A tryptophan on a strand is the landmark of this site on a bacterial DUF3303 domain-containing protein. Beside it run a loop bearing two prolines and a glutamate, and the end of a helix with two arginines.

Target sequence: MTFLMHWQFKTGYHEQAARRFMSTGAPMPEGCSSWTRYHAPGSVEGWIIVETDDAGVCYEHAAEWAEFLNWTVTPVFPDEQAGALISKVYS

Starting binder, a helical miniprotein of 86 residues: RSYVEQTISSLQQAIGYARDELDRAPDGLSPEMVAILLSGAREMLRKARRLLRRLERDPDADPEHIRQLREIIVETRGIIRRLEAQ

Predicted complex (target, then binder):
């Protein structure tokens, strides 16, 4: 299952968050099959695309960074999967 | 990217950052920077060791990933020693 993890810096935590990211690499915890991170310009917000069968991975990562970051975690669906579900709902 | 590949890449970037900071300050880093880098390096070491143990038990693991994690562990230990000598 694919999740879009959206993060943004908490006010006053920009330098702390950036330094911890640089010093650790901020990898996702074990339990996902893939992850990729994108930064908006300035790194004040960004997104991680996570493939996992255990949403607890998303919870764990968000909690690890909760001092520095606000999070929104959203399950997301590619066109093929969404189309199949739409057809089922509106049959 | 696979979880292992993306995780190795992120750890390698953090190693590079720590090394560059140490090389840029031959007379020593500030105590604040030492604390930041040391905390990060210890976290990297824990995560790299945990992932390596998982891969060593996995018959389908890519040998190149195992080699890269062993190298990451050696490099991270070296960074910790340099930071502790500050």
């Amino acid at each position: 299952m694919t999740f879009l993890m959206h993060w943004q810096f908490k006010t006053g935590y920009h330098e702390q968050a950036a330094r911890r990211f640089m010093s650790t690499g901020a990898p996702m915890p074990e339990g996902c099959s893939s992850w990729t991170r994108y930064h908006a310009p300035g790194s004040v917000e960004g997104w991680i695309i996570v493939e996992t069968d255990d949403a607890g991975v998303c919870y764990e990562h968000a909690a690890e960074w909760a001092e520095f970051l606000n999070w929104t975690v959203t399950p997301v669906f590619p066109d093929e999967q969404a189309g199949a579900l739409i057809s089922k709902v509106y049959s | 990217r696979s979880y292992v590949e993306q995780t190795i890449s992120s750890l390698q970037q953090a190693i590079g950052y720590a090394r560059d900071e140490l090389d840029r300050a031959p007379d020593g880093l500030s105590p604040e920077m030492v604390a930041i880098l040391l905390s990060g390096a210890r976290e990297m070491l824990r995560k790299a060791r945990r992932l390596l143990r998982r891969l060593e038990r996995d018959p389908d693991a890519d040998p190149e990933h195992i080699r890269q994690l062993r190298e990451i562990i050696v490099e991270t230990r070296g960074i910790i020693r340099r930071l502790e000598a500050q």

Binder helix 1 puts Tyr3 against the target's loop, Gln6, Thr7 and Ser10 around target Trp35, and Ala14 and Tyr17 on the target's helix. Binder helix 2 reaches target Arg19, Thr24, Glu30 and Glu64.

Every structure and effect here comes from a computed model of the interface, not from measurement. Each mutant is made from the best design so far, and its replacements are kept only where stated.

Q: What do T7Y, L11W and Y17I do to the starting design?

A: They are predicted to weaken binding greatly, and no reliable pose emerges. Thr7 had hydrogen bonded to target Trp35, and Tyr17 had rested on target Met22 and Ser23. Losing these while adding two bulky rings may unseat helix 1.

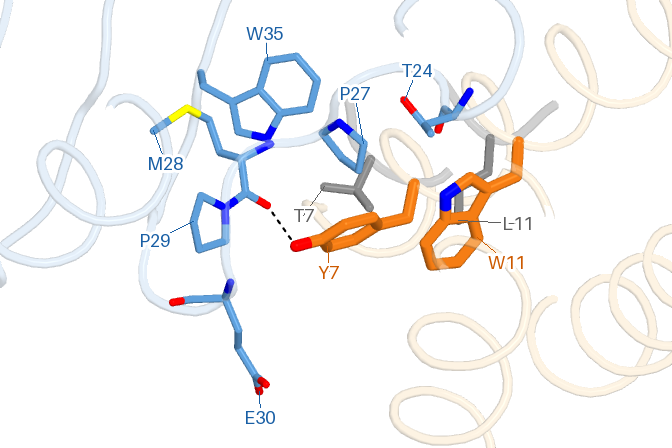
T7Y and L11W near target Pro27 and Trp35, with old side chains gray, new ones orange and target residues blue. Here and below, any dashes link polar atoms that lie close in one sampled model; the discussion ignores those that don't recur across predictions.

Q: How do L37S, G40S and L51H fare on helix 2?

A: The modelled interface deteriorates severely, leaving the binder's placement uncertain. The original residues only graze target Ser23, Thr24 and Glu30, so lost contacts explain little.

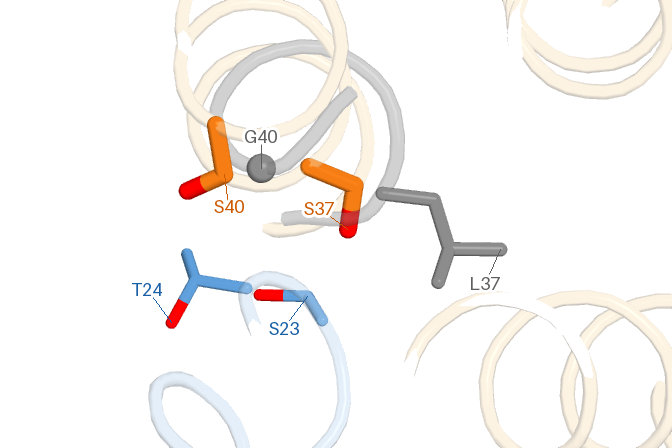
G40S and L37S beside target Ser23 and Thr24.

Q: What follows from S10N, M44A and R54M?

A: This is a far poorer predicted binder, with no dependable pose. Ser10 had fitted against target Gly25 and Trp35, and Met44 against target Thr24. Asparagine may suit the first spot poorly, and alanine may underfill the second.

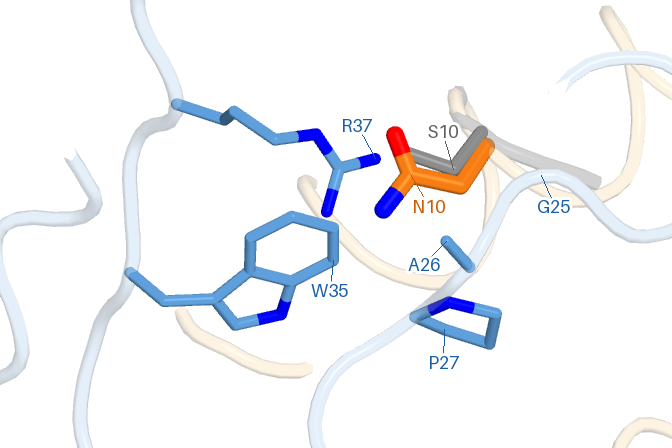
S10N, laid onto the earlier pose, near target Gly25 and Trp35.

Q: What about Y3E, A14I and R50K?

A: The set is computed to be highly unfavorable, and the binder's position is unresolved. Tyr3 had lain along the target's loop, hydrogen bonding to its backbone at Met28 and Glu30. Glutamate lacks the ring and could be repelled by target Glu30.

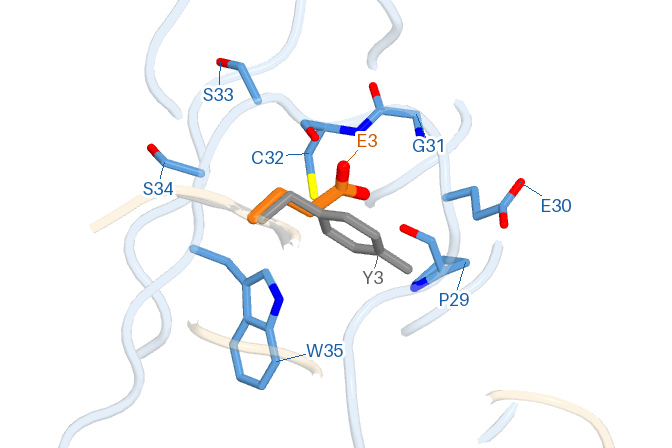
Y3E, laid onto the earlier pose, near target Glu30 and Trp35.

Q: Suppose the replacements are Y3F, S10K and A14L?

A: A much weaker binder is expected, without a trustworthy pose. Phenylalanine lacks the hydroxyl that bonds to the target's loop, though the larger side chains facing target Gly25 and Thr24 could matter as much.

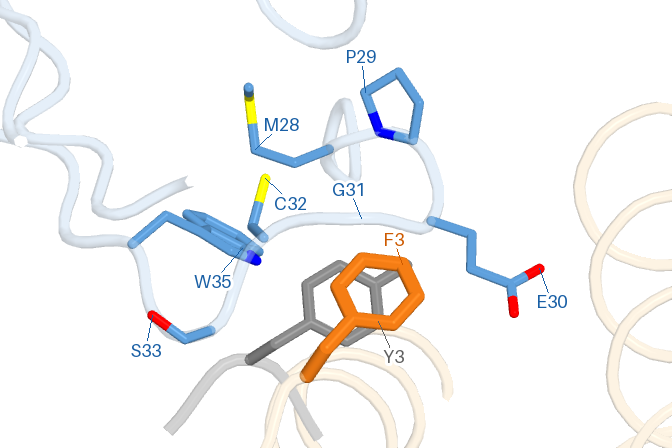
Y3F with target Met28, Glu30 and Trp35.

Q: How does the design respond to R1S, M44V and E75A?

A: The modelled interface improves, and all three are carried forward. Valine touches target Thr24 as methionine did, perhaps with less flexibility to lose. Binder position 1 only skims the target's strand and position 75 makes no lasting contact, so the cause is unclear.

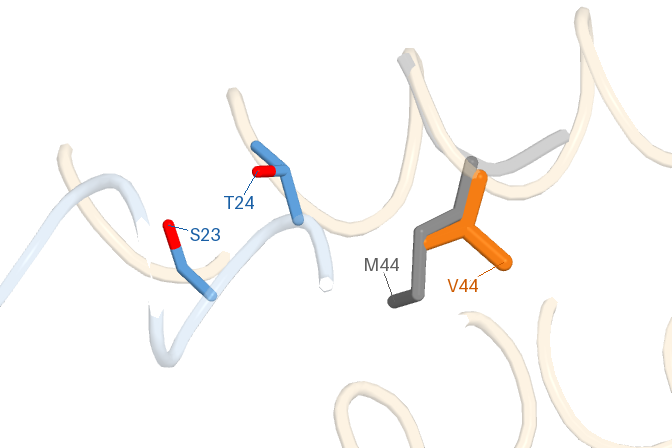
M44V beside target Ser23 and Thr24.

Q: On this new background, what do Y17M, R50N and L51K do?

A: They are predicted to weaken binding sharply. Binder Lys51 and Arg54 take over from Arg50 in pairing with target Glu30. However, Met17 misses target Ser23 and binder Thr7 loses its bond to target Trp35, which may outweigh the new salt bridges.

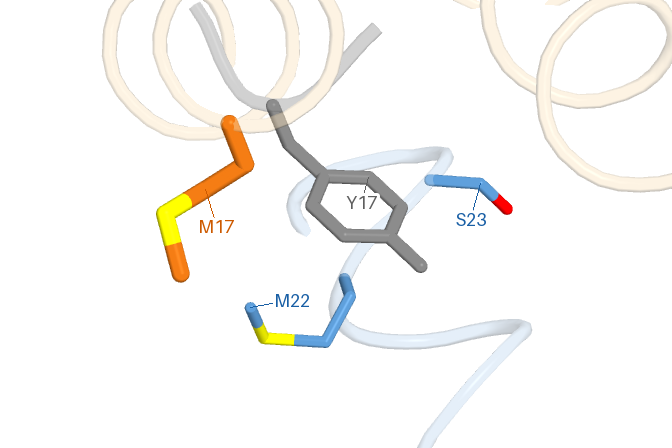
Y17M beside target Met22 and Ser23.

Q: What is the effect of Y3M, T7Y and R50K?

A: The mutant is a much poorer predicted binder. Met3 lies on the target's strand without bonding to the loop, Tyr7 trades the bond to target Trp35 for contact with Pro27, and Lys50 lets go of target Glu30. New hydrogen bonds from binder Gln6 and Ser39 apparently cannot compensate.

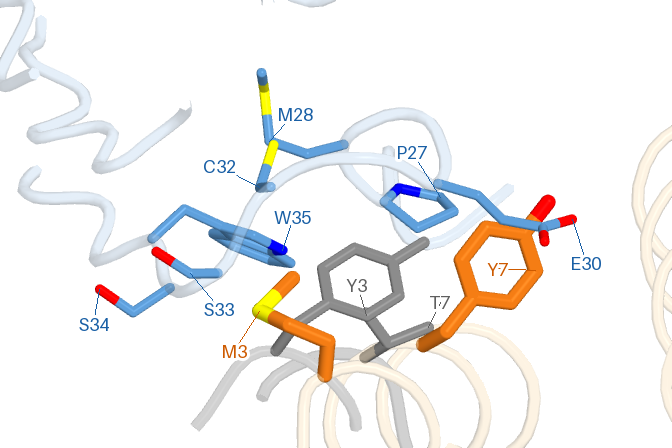
Y3M and T7Y near target Pro27, Glu30 and Trp35.

Q: How do Y3V, I36L and R54S compare with the best design so far?

A: They are computed to be strongly unfavorable. Leu36 still meets target Arg19, but the short Val3 cannot make tyrosine's hydrogen bonds. Binder Thr7 and Ser10 also lose their hold on target Trp35, suggesting that Tyr3 helps position the helix.

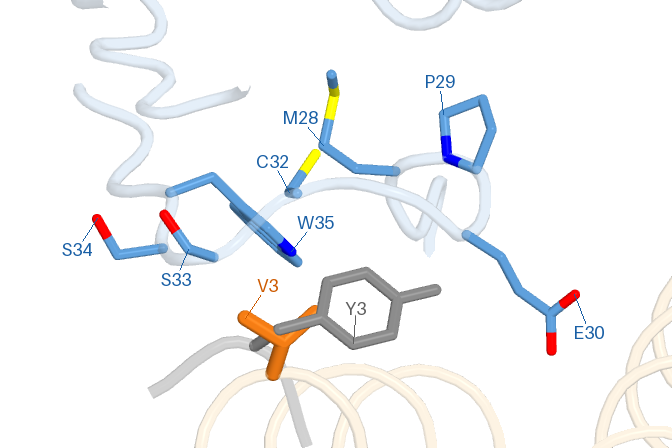
Y3V with the target's loop and Ser33 to Trp35.

Q: What comes of S10M, I36D and R54E?

A: The modelled interface deteriorates markedly. Asp36 gains a salt bridge to target Arg19 and Met10 keeps serine's partners, but Glu54 sits near the equally negative target Glu30. Repulsion is a plausible cause, though not isolated here.

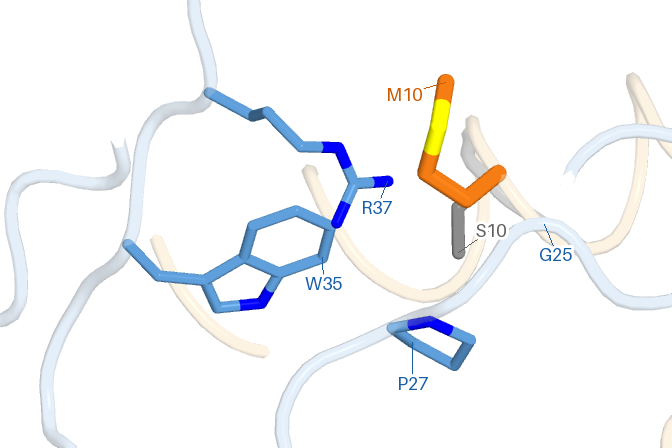
S10M near target Gly25 and Trp35.

Q: And A14V, E32I and R54P?

A: This mutant is expected to be a far weaker binder and cannot be placed reliably. Valine may be too bulky where Ala14 meets target Thr24, and proline probably distorts helix 2. Binder Glu32 had no stable target contact to lose.

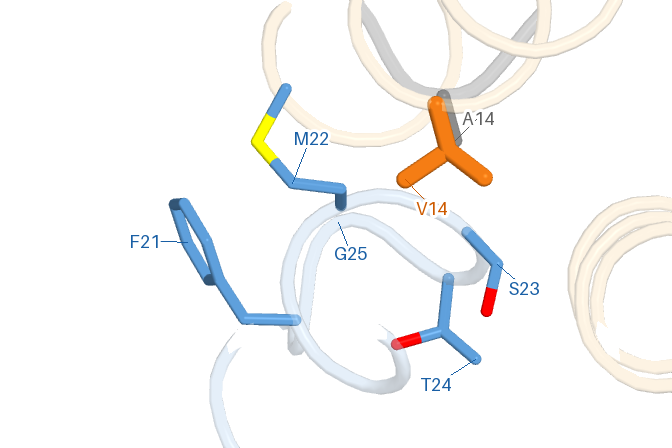
A14V, laid onto the earlier pose, near target Thr24.

Q: What happens with I36E, E43Y and K47V?

A: They are predicted to strengthen binding, and all three are kept. Glu36 retains isoleucine's contact with target Arg19 and adds a salt bridge to Arg20 and a hydrogen bond to Ser23. Tyr43 removes a negative charge near target Glu64, hydrogen bonds to it instead, and covers target Thr24 and Pro27. Val47 gives up lysine's salt bridge to Glu64, while binder Arg54 gains one with target Glu30. Better matched charges probably help, but no single replacement can be credited.

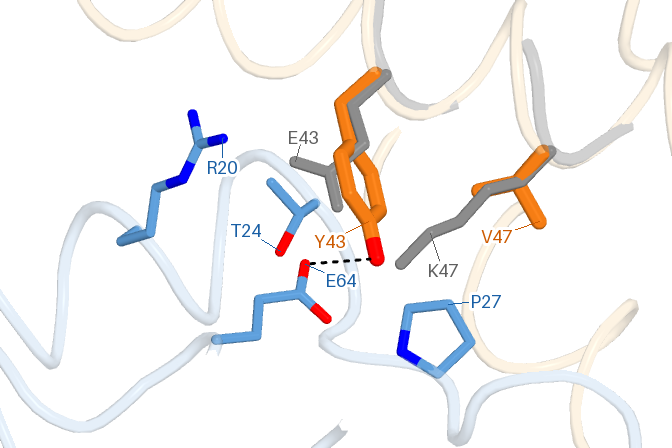
E43Y and K47V near target Thr24, Pro27 and Glu64.

Q: Where do S2N, Q6N and S9T take this design?

A: Predicted binding is essentially unchanged, so they are not adopted. Both asparagines add hydrogen bonds to the backbone of target Trp35, and Thr9 stays off the target. Such bonds may only repay the cost of displacing water.

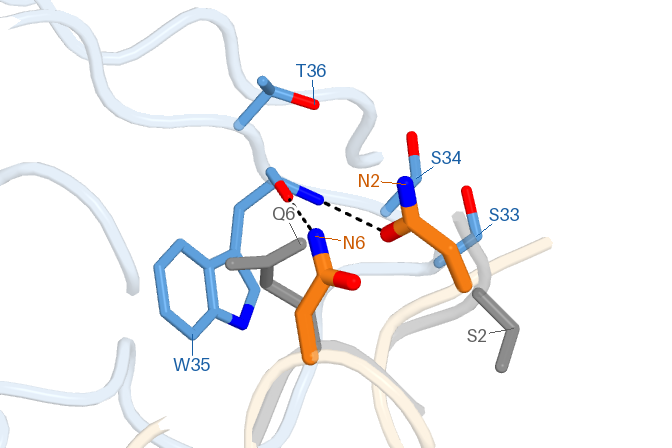
S2N and Q6N along target Ser33 to Thr36.

Q: What results from Q6M, T7L and Y17F?

A: The combination is computed to be very unfavorable. Met6 still lies on target Trp35, but Leu7 cannot hydrogen bond to it and touches target Pro27 instead. Phe17 keeps target Met22 and loses Ser23. One or both missing hydroxyls may be responsible.

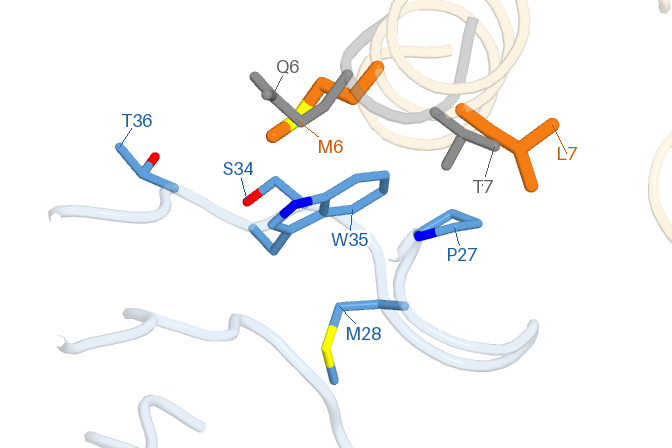
Q6M and T7L near target Pro27 and Trp35.

Q: How does a mutant with S2N, Y3V and Y17M behave?

A: It is a far poorer predicted binder. Asn2 makes no lasting contact, Val3 leaves the target's loop, and Met17 loses target Ser23. Binder Thr7 and Ser10 again lose their grip on target Trp35, so helix 1 seems loosened along its length.

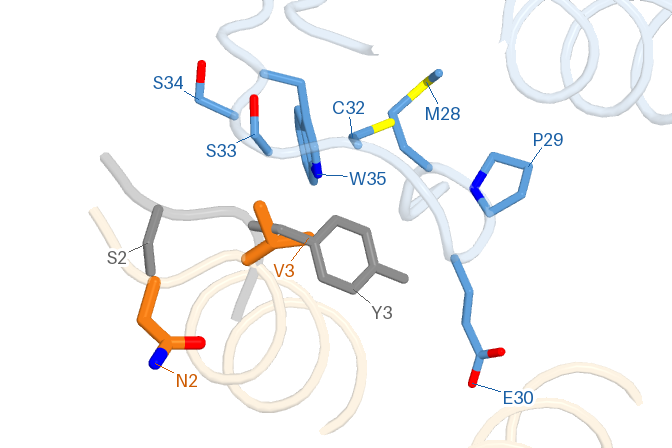
Y3V and S2N near target Glu30, Ser33 and Trp35.

Q: What is the outcome of S10A, A14R and R54L?

A: A much weaker binder is expected, and the model settles on no convincing pose. Arginine is probably too large for the spot where Ala14 meets target Thr24, and leucine cannot keep the salt bridge from Arg54 to target Glu30. Ala10 also drops a hydroxyl beside target Gly25 and Trp35.

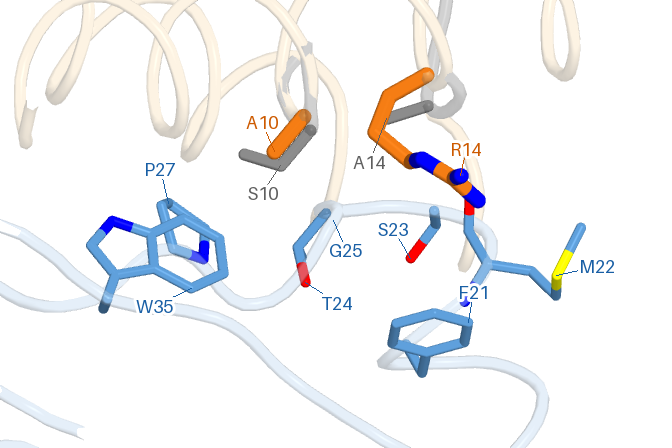
A14R and S10A near target Thr24, Gly25 and Trp35.

Q: What do L11F, Y17M and E36Q bring?

A: They are predicted to weaken binding substantially. Phe11 gains contact with target Pro27, and neutral Gln36 hydrogen bonds to target Arg19 but forfeits the Arg20 salt bridge. Neither Gln36 nor Met17 holds target Ser23, and these losses likely dominate.

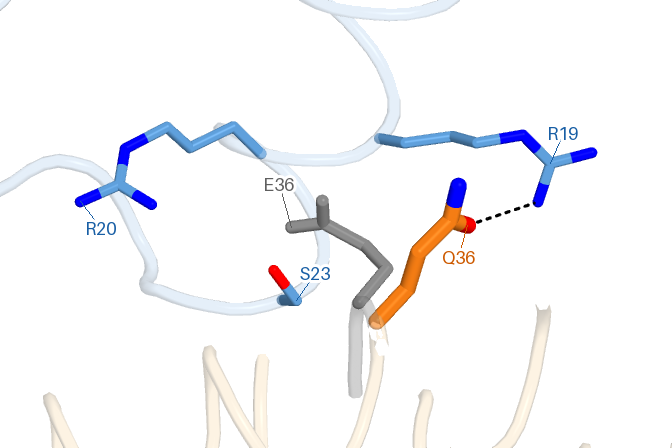
E36Q with target Arg19, Arg20 and Ser23.

Q: What if S10Q, Y17Q and G40Q are combined?

A: The modelled interface deteriorates drastically, with no credible pose. Ser10 and Gly40 had faced target Ser23 to Gly25, where a long polar side chain may be unwelcome, and the Tyr17 ring is gone too.

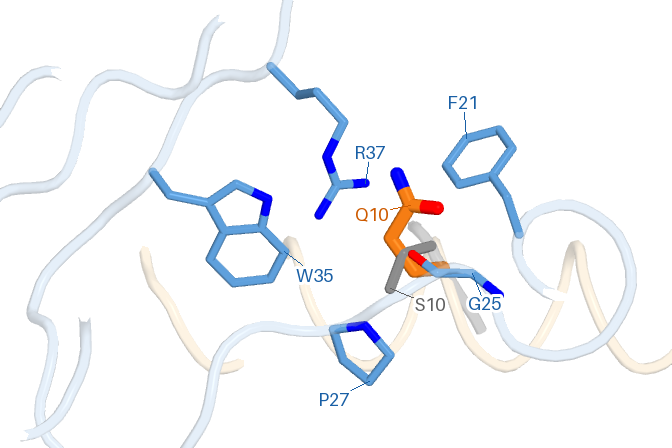
S10Q near target Gly25 and Trp35.

The best design overall carries R1S, I36E, E43Y, M44V, K47V and E75A, and is a far better predicted binder than the starting design.

Final binder: SSYVEQTISSLQQAIGYARDELDRAPDGLSPEMVAELLSGARYVLRVARRLLRRLERDPDADPEHIRQLREIIVATRGIIRRLEAQ

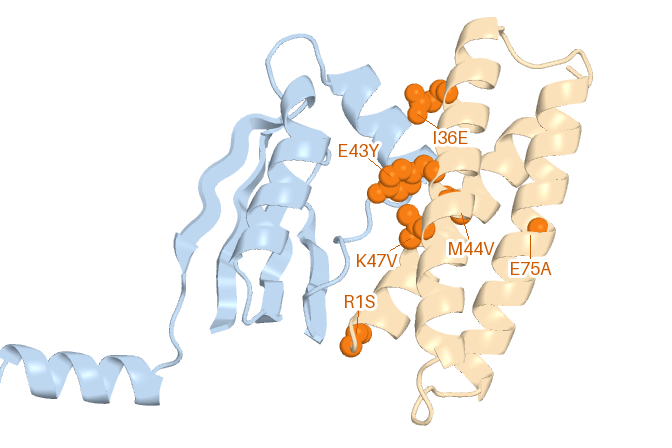
The whole final complex, with the target pale blue, the binder pale orange and the side chains that differ from the start as orange spheres.

For this target, the predictions favor a helix 1 with tyrosine at position 3, bonding to the backbone of the target's loop, threonine at 7, bonding to target Trp35, and tyrosine at 17, spanning target Met22 and Ser23. Between them, they favor the small Ser10 and Ala14 against target Gly25 and Thr24, while position 6 accepts glutamine or asparagine. On helix 2, they favor glutamate at 36 for target Arg19, Arg20 and Ser23, tyrosine at 43 for target Pro27 and Glu64, valine at 44 on target Thr24, and arginine at 54 for target Glu30.

Because the replacements always come in threes, each preference is an inference. Taken together, the predictions argue against removing the hydroxyls at binder positions 3, 7 and 17, adding bulk at 10, 14 or 40, putting proline in helix 2, and placing negative charge beside target Glu30 or Glu64.